Designing a nanobody against a Thorarchaeota MoaD family protein

This site on the MoaD family protein of Candidatus Thorarchaeota poses a problem of mixed chemistry. A helical stretch rich in glutamate lies beside a strand, with aromatic rings and basic side chains among the acids. Polar groups give up water when a binder covers them and need new partners in return, while the rings need nonpolar surfaces of matching shape. Every structure and outcome here comes from computation, and no affinity was measured.

Target sequence: MTEVFVKLMNKGLKHAEHNKFAFETSENATVRDLINELHEEYRERFEVYLEDKEKRVLRRDTVVIVNGMNMVARKGEKTKLSKGDLIVFMIAAVGG

Starting nanobody: DVQLVESGGGLVQPGGSLRLSCAASGFTFSSYSMGWFRQAPGKEREFIGAIGKSGRAKFYAVSVKGRFTISRDNSKNTLYLQMNSLRPEDTAVYYCAAVRPNREIEPSTVDYWGQGTLVTVSS

In silico complex, binder last:
């Protein structure tokens, strides 16, 4: 198990004091693996980031930041995670 | 019949340690997120920390981070709280709580409460 830190950011939710937590991922986990594991752990609470909960497909407006860098600038969902990494999930704000 | 029964409370000197247990029955323990709360006389119930259903996710209130450790053993249907470096302000009744994992752990979202165990930290 590899310890990472996760921050789940949602507008309009009352959990700022609880939005960063330690999470033990599988060894050699990628962002894809973390998505699967977080959905299994939290179910509907994580589904705000998903457009398809059965295939666990992220919404188009879900942004995933790994240590301050958008995962798409790295290997996307295949980006490998290391001990101590900070992974932030958020929904991008869009107009109207 | 759902029961959450805390144990391990008692009188301890400042700087001491205690280990609380919460034995669960009457529901599928491994399907719930669990947490600890405490309530000192005349105060609102205070969140201490939470642990996800698999034990992989852990979160602590700032007031206890680094001193308290939450753990669970799903094979024994038991939640634990290891409390180290205890201070007089940790004196309270400690409650375990069960919440479905699709919800934030807050007093209003708790599905089941334990009956509480008293911890007194006094010289």
């Amino acid at each position: 198990m590899t310890e990472v830190f996760v921050k789940l950011m949602n507008k309009g939710l009352k959990h700022a004091e609880h939005n960063k937590f330690a999470f033990e991922t599988s060894e050699n986990a990628t962002v894809r693996d973390l998505i699967n594991e977080l959905h299994e752990e939290y179910r509907e609470r994580f589904e705000v980031y998903l457009e398809d909960k059965e295939k666990r497909v992220l919404r188009r407006d879900t942004v995933v930041i790994v240590n301050g860098m958008n995962m798409v600038a790295r290997k996307g969902e295949k980006t490998k995670l290391s001990k101590g990494d900070l992974i932030v999930f958020m929904i991008a704000a869009v107009g109207g | 019949d759902v029961q959450l029964v805390e144990s391990g409370g008692g009188l301890v000197q400042p700087g001491g340690s205690l280990r609380l247990s919460c034995a669960a029955s009457g529901f599928t323990f491994s399907s719930y997120s669990m947490g600890w709360f405490r309530q000192a006389p005349g105060k609102e119930r205070e969140f201490i920390g939470a642990i996800g259903k698999s034990g992989r996710a852990k979160f602590y209130a700032v007031s206890v981070k680094g001193r308290f450790t939450i753990s669970r053993d799903n094979s024994k249907n038991t939640l634990y709280l290891q409390m180290n470096s205890l201070r007089p302000e940790d004196t309270a009744v400690y409650y375990c709580a069960a919440v479905r994992p699709n919800r934030e752990i807050e007093p209003s979202t708790v599905d089941y409460w334990g009956q509480g165990t008293l911890v007194t930290v006094s010289s």

Residues are numbered sequentially along each chain, without an antibody numbering scheme. In the starting model, the binder's CDR2 residues Lys53 and Ser54 hydrogen-bonded to target Glu41, while Arg56 formed a salt bridge with target Glu37. The backbones of binder Arg56 and Lys58 paired with those of target Glu24 and Ala22, and binder Ala57 and Phe59 rested against target Phe21. In CDR3, Asn102 touched target Glu44, and Glu104 formed a salt bridge with target Arg45. A script chose the swaps and applied them to the best design so far, called the template.

1. R56T/E106D made the modelled interface deteriorate sharply, and no reliable pose emerged. Binder Arg56 had lain against target Phe23, paired with target Glu37 and hydrogen-bonded to the backbone of target Glu24. Threonine has neither its reach nor its charge. Binder Glu106 had no steady contact, so the arginine was the likelier loss, although this pair did not isolate it.

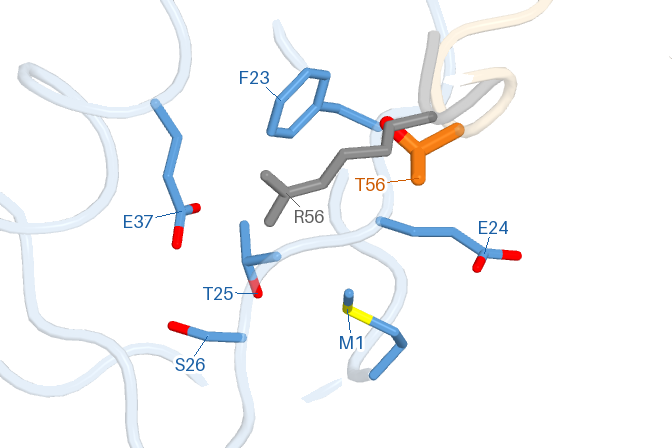
R56T near target Phe23, Glu24 and Glu37, with the old side chain in gray, the new one in orange and target residues in blue. Only one of the repeated predictions is pictured each time, with dashes for its possible hydrogen bonds; some don't hold up in repeat predictions, and the text doesn't count them.

2. With R103E/E104D, predicted binding was essentially unchanged, and the starting design remained the template. Binder position 103 only grazed target Arg45 with either charge, and the shorter Asp104 kept the salt bridge to that arginine. The charge reversal probably mattered little because neither side chain at 103 was closely engaged.

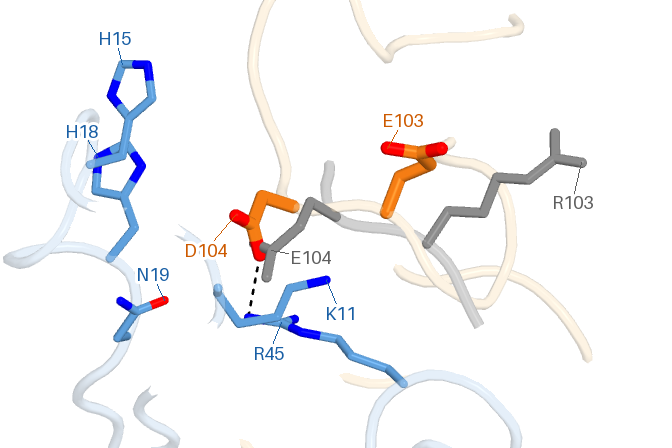
R103E/E104D with target His15, His18, Asn19 and Arg45.

3. K53T/F59G underperformed badly in silico. Binder Thr53 kept the backbone hydrogen bond to target Glu41, but lost the lysine's packing on that residue and its bond to the backbone of target Glu40. Gly59 gave up the ring's contacts with target His18 and Phe21. Either loss could explain the result, and a new backbone bond from binder Arg103 to target Arg45 did not compensate.

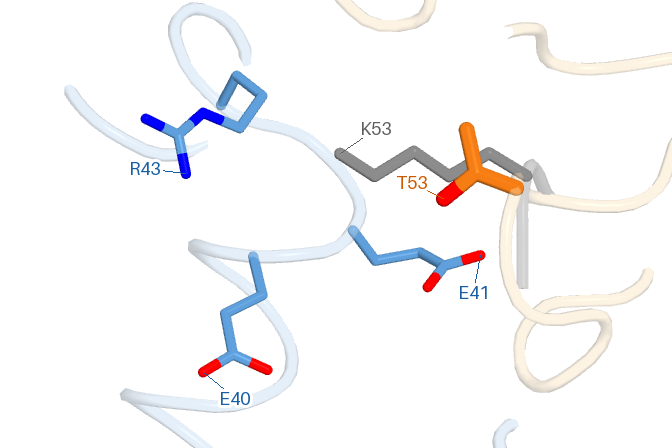
K53T beside target Glu40, Glu41 and Arg43.

4. R56L/E104D greatly reduced predicted binding, and the nanobody could not be placed with confidence. Leucine offers nonpolar surface, but cannot replace the salt bridge from binder Arg56 to target Glu37. Since Asp104 had been tolerated in trial 2, suspicion again fell on position 56.

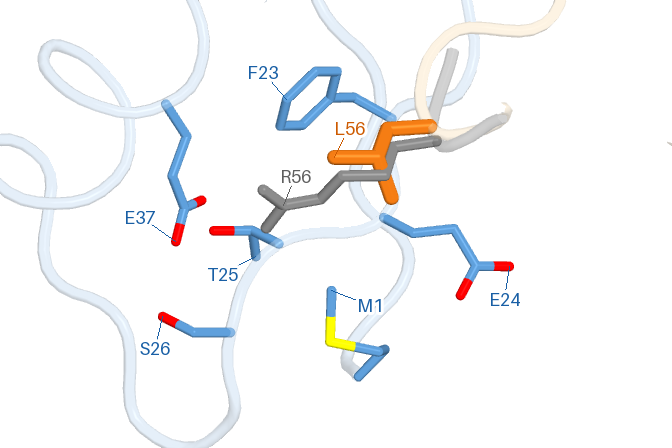
R56L with target Phe23, Glu24 and Glu37.

5. F59L improved the modelled interface and was carried forward into the template. Binder Leu59 touched target His18 and Phe21, just as the phenylalanine had, so the contacts alone do not explain the gain. A smaller, more flexible hydrophobic side chain may have fitted more comfortably against those rings. In the new template's model, binder Glu104 lay against target His15, and binder Glu106 hydrogen-bonded to the same histidine.

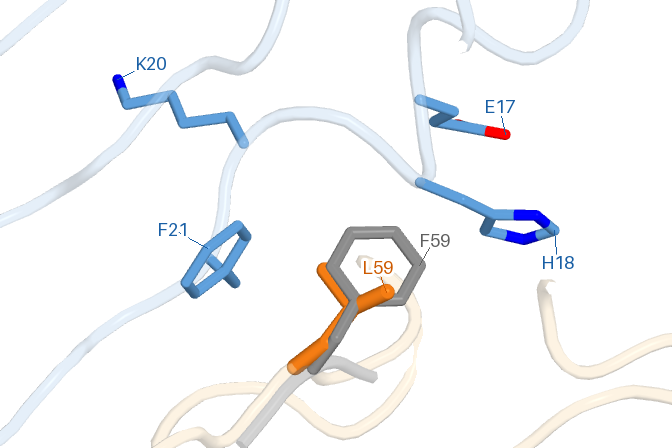
F59L beside target Glu17, His18, Lys20 and Phe21.

6. After S54T/L59F, predicted binding fell far below that of the template. Binder Thr54 kept the serine's hydrogen bonds to target Glu41 and also pressed against it, while the restored Phe59 touched target His18, Lys20 and Phe21. Undoing the previous gain presumably cost something, and threonine's extra methyl group may have crowded the loop. The contacts showed no obvious defect, a reminder that touching more of the target need not mean fitting it better.

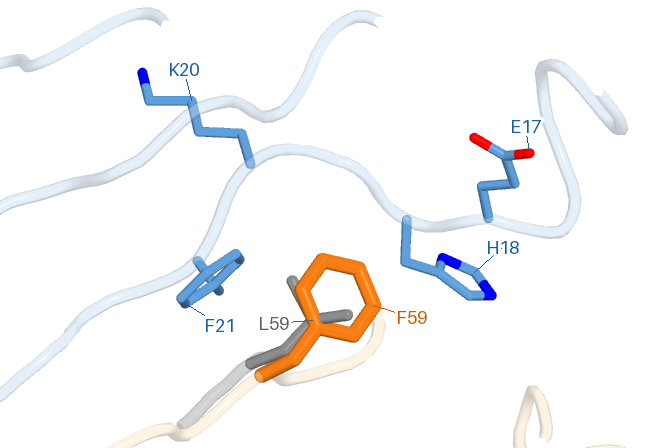
L59F with target His18, Lys20 and Phe21.

7. K58M/E104Y underperformed the template in silico. Binder Met58 preserved the backbone pairing with target Ala22, which needs no particular side chain. Tyr104 lay against target Leu13 and Arg45, whereas the glutamate had touched target His15. Both swaps removed a charge, and either that or the bulk of the tyrosine could have been responsible.

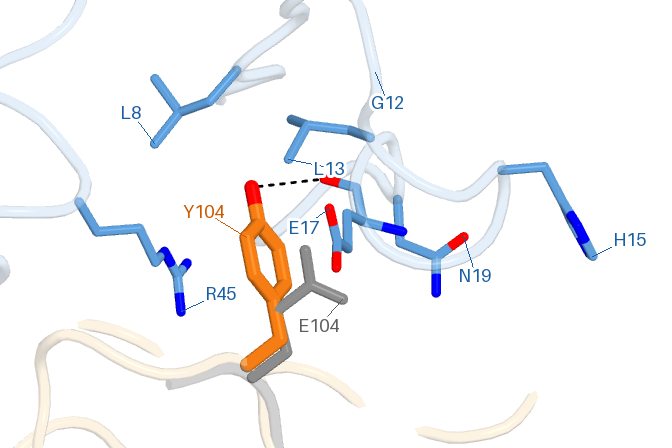
E104Y among target Leu13, His15 and Arg45.

8. N102L reduced predicted binding. In the template, binder Asn102 only brushed target Glu44 and Arg45, while leucine settled against that glutamate. A plausible reading is that it screened a charged group from water without offering a hydrogen bond in exchange.

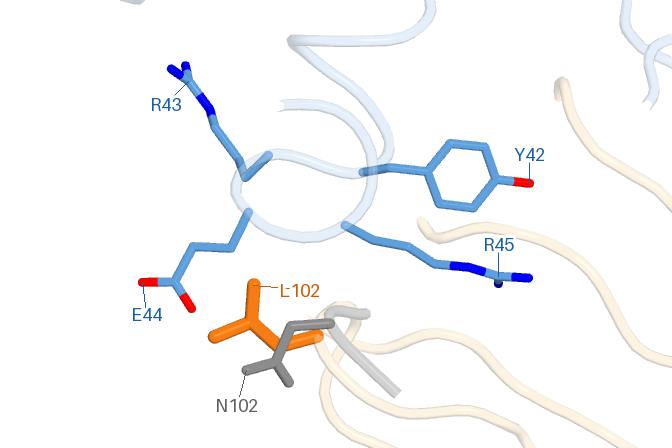
N102L near target Tyr42, Arg43, Glu44 and Arg45.

9. N102D left the modelled interface about as good as before and was not kept. Binder Asp102 sat against target Glu44, bringing like charges together, and binder Leu59 picked up a contact with target Asn19. Set beside the leucine result, this suggests that staying small and polar mattered more at 102 than staying neutral, perhaps because water softened the repulsion.

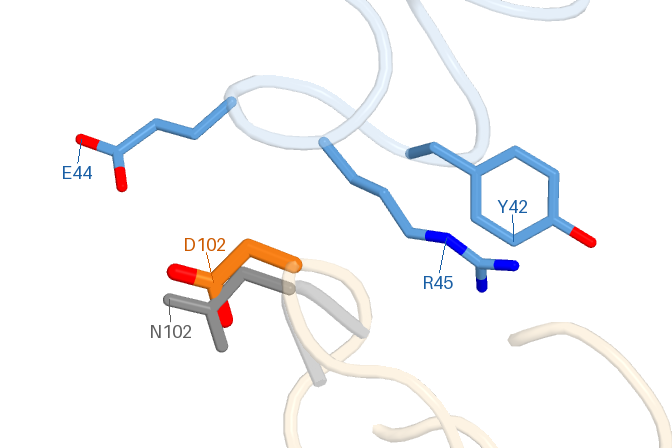
N102D beside target Tyr42, Glu44 and Arg45.

10. S31D/N102D performed on a par with the template in silico, so neither swap was adopted. Binder Asp102 again lay next to target Glu44. Position 31, in CDR1, made no lasting contact as serine or aspartate, which is consistent with the added charge having little effect.

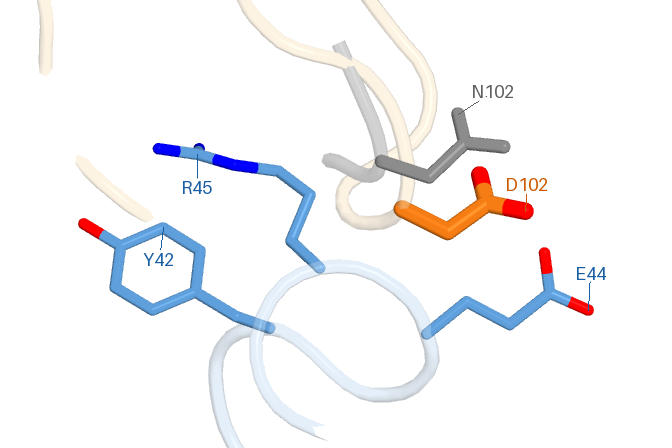
N102D with target Tyr42, Glu44 and Arg45.

11. With S54A/R56Y, the modelled interface deteriorated and the nanobody took a different pose. The backbones of binder Ala54 and Tyr56 now bonded to target Glu3, and the tyrosine leaned on target Lys83. The swaps had removed both the hydroxyl that bonded to target Glu41 and the charge that paired with target Glu37, probably leaving too little to favor the original placement. Their separate effects could not be told apart.

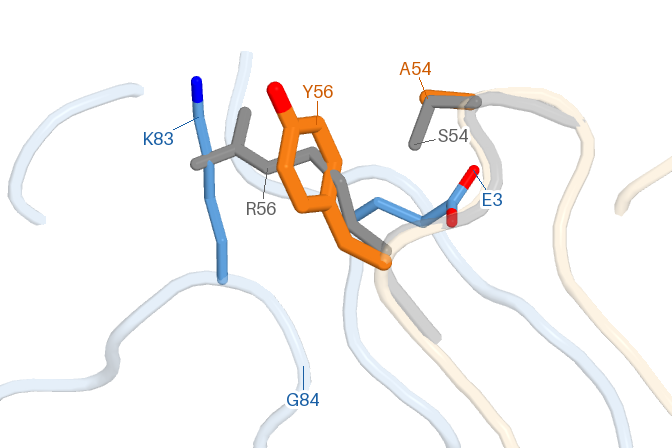
S54A/R56Y with target Glu3, Lys83 and Gly84, the earlier binder overlaid on the variant's pose.

12. R56I/R103Y caused a steep drop in predicted binding, with no trustworthy pose to inspect. Binder Arg103 had only skimmed target Arg45, whereas Arg56 had touched target Met1 and Phe23 besides making its polar bonds. The branched, uncharged isoleucine was therefore the likelier cause, though the tyrosine may have contributed.

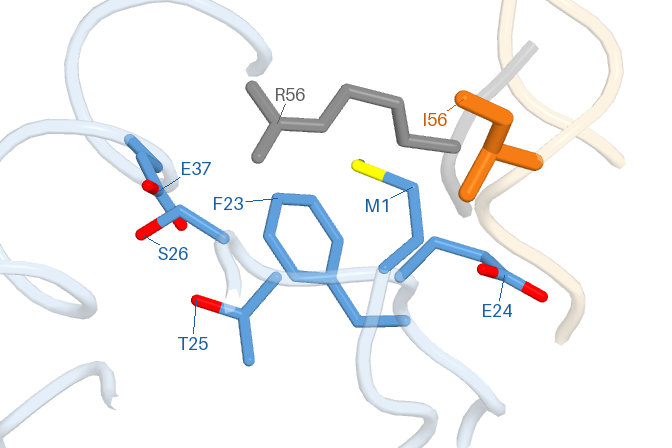
R56I near target Met1, Phe23, Glu24 and Glu37.

13. K53S/E106D underperformed by a wide margin in silico. Like threonine earlier, binder Ser53 kept only the backbone bond to target Glu41, losing the packing there and the bond to the backbone of target Glu40. Binder Asp106 also lost the hydrogen bond to target His15. Both side chains had been shortened, and this trial alone could not apportion the damage.

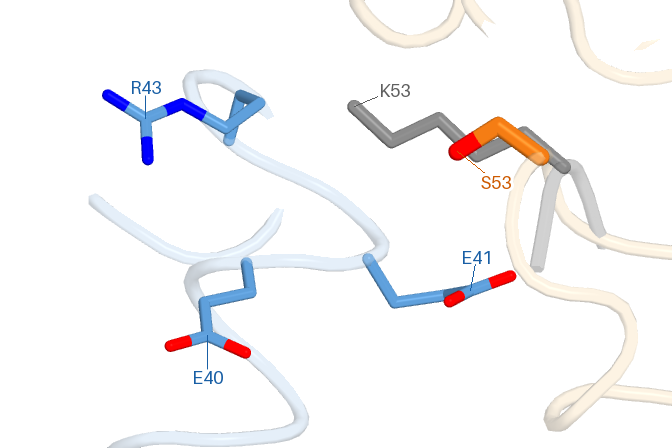
K53S with target Glu40, Glu41 and Arg43.

14. Predicted binding stayed about level with N102D/I105F, and the template was retained. Binder Asp102 was once more close to the like charge of target Glu44. Neither isoleucine nor phenylalanine at binder position 105 made steady contact, so the added ring apparently had no target surface to cover.

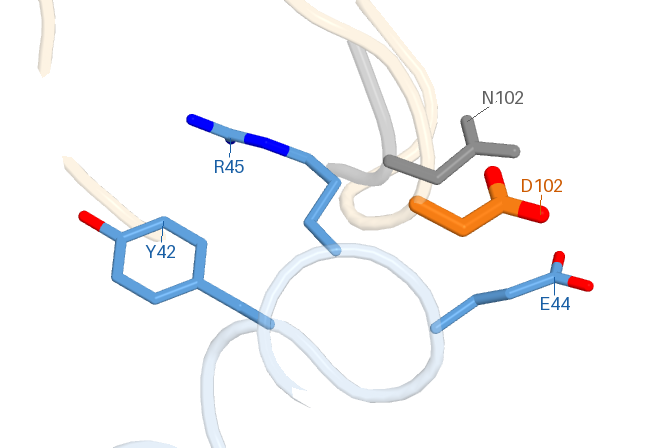
N102D shown against target Tyr42, Glu44 and Arg45.

15. E106D alone made no appreciable difference to predicted binding and was not carried forward. Binder Asp106 still hydrogen-bonded to target His15 and also rested against it. This clarified trial 13: because the shorter acid was tolerated by itself, the large loss there probably came from removing binder Lys53, or from the two swaps acting together.

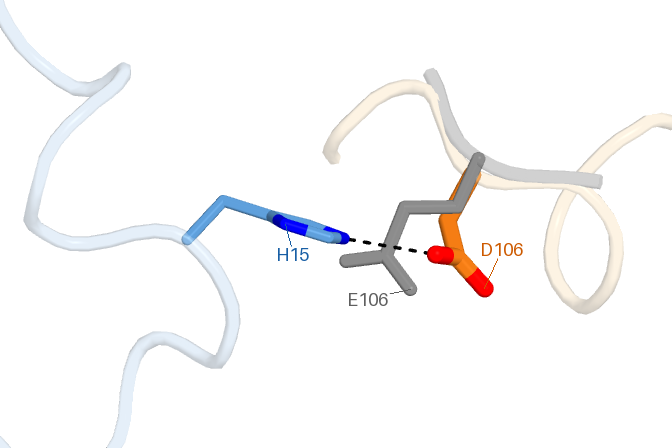
E106D beside target His15.

16. G52Y made the modelled interface deteriorate severely, leaving no dependable pose. Binder Gly52 had made only glancing contact with target Glu41, but it directly preceded the two residues that bonded to that glutamate. There was probably no room for a ring, or the loop needed glycine's backbone freedom. A position with little contact can still be tightly constrained.

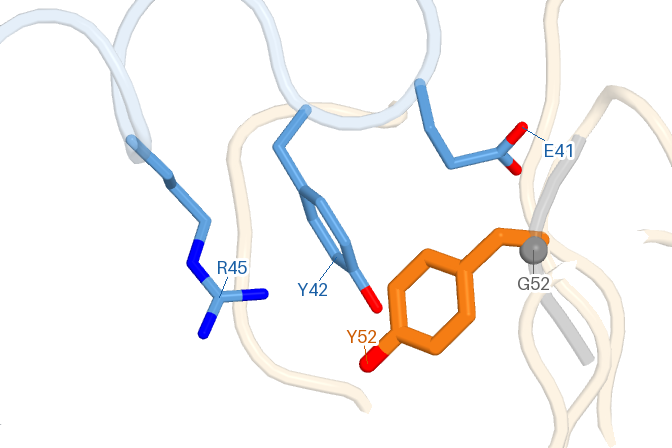
G52Y near target Glu41, Tyr42 and Arg45.

17. R56G drastically reduced predicted binding, and no convincing complex was obtained. This single swap isolated binder Arg56. Glycine could in principle still pair with the backbone of target Glu24, so the result points to the side chain, with its salt bridge to target Glu37, its additional hydrogen bond and its packing on target Met1 and Phe23. That reading also fits the losses in the variants carrying threonine, leucine, tyrosine or isoleucine here.

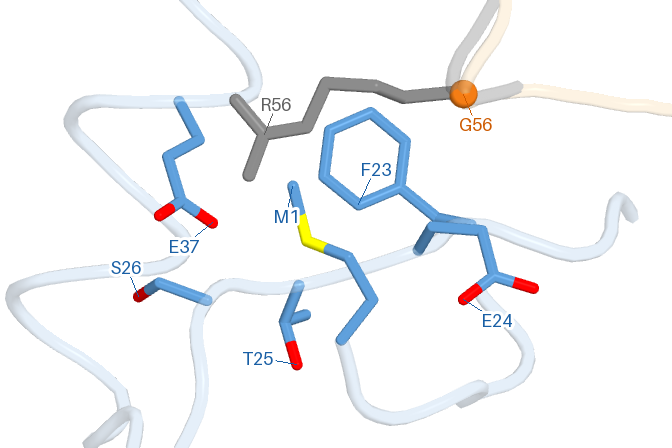
R56G overlaid on the template's pose, with target Met1, Phe23, Glu24 and Glu37.

18. R103W/E104D outperformed the template in silico, and both swaps were kept. Where binder Arg103 had hardly reached target Arg45, tryptophan nestled against target Leu8, Phe21, Tyr42 and Arg45. Binder Asp104 gave up the contact with target His15 and only grazed target Asn19 and Arg45. Nearby, binder Pro101 gained a contact with target Tyr42, and binder Asn102 packed against and hydrogen-bonded to target Arg45. A broad indole ring suits a patch of aliphatic and aromatic groups bordered by an arginine, so tryptophan is a plausible source of the gain. Neither swap was tested alone, however, and the improvement belongs to the pair.

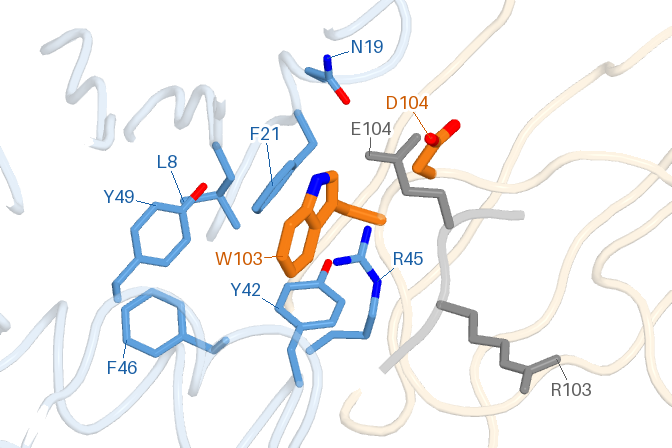
R103W/E104D with target Leu8, Asn19, Phe21, Tyr42 and Arg45, the earlier binder overlaid on the variant's pose.

The best design overall carried F59L/R103W/E104D. It far outperformed the starting nanobody in silico, and its interface was predicted with confidence.

Final sequence: DVQLVESGGGLVQPGGSLRLSCAASGFTFSSYSMGWFRQAPGKEREFIGAIGKSGRAKLYAVSVKGRFTISRDNSKNTLYLQMNSLRPEDTAVYYCAAVRPNWDIEPSTVDYWGQGTLVTVSS

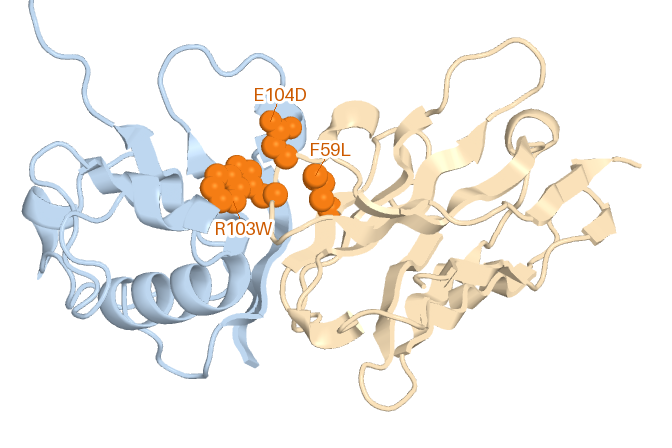
The whole final complex, with the target in pale blue, the binder in pale orange and the side chains of F59L/R103W/E104D as orange spheres.

For this target, the predictions favor a binder anchored through CDR2. That means arginine at 56, to lie along target Phe23 and pair with target Glu37, and a long lysine at 53, to cross target Glu41 and reach the backbone of target Glu40. The best models also keep glycine at 52, a small hydroxyl side chain at 54 for target Glu41, and backbone pairing from 56 and 58 to the target strand. At binder position 59, leucine is preferred to phenylalanine against target Phe21.

In CDR3, the predictions favor tryptophan at 103, together with aspartate at 104, to cover the patch around target Leu8, Phe21 and Tyr42. A small polar residue suits binder position 102, and either acid at 106 can bond to target His15. They argue against replacing binder Arg56, shortening Lys53, adding bulk at 52 or placing leucine at 102, and they show no benefit from the swaps tried at 31 and 105, which made no steady contact with the target.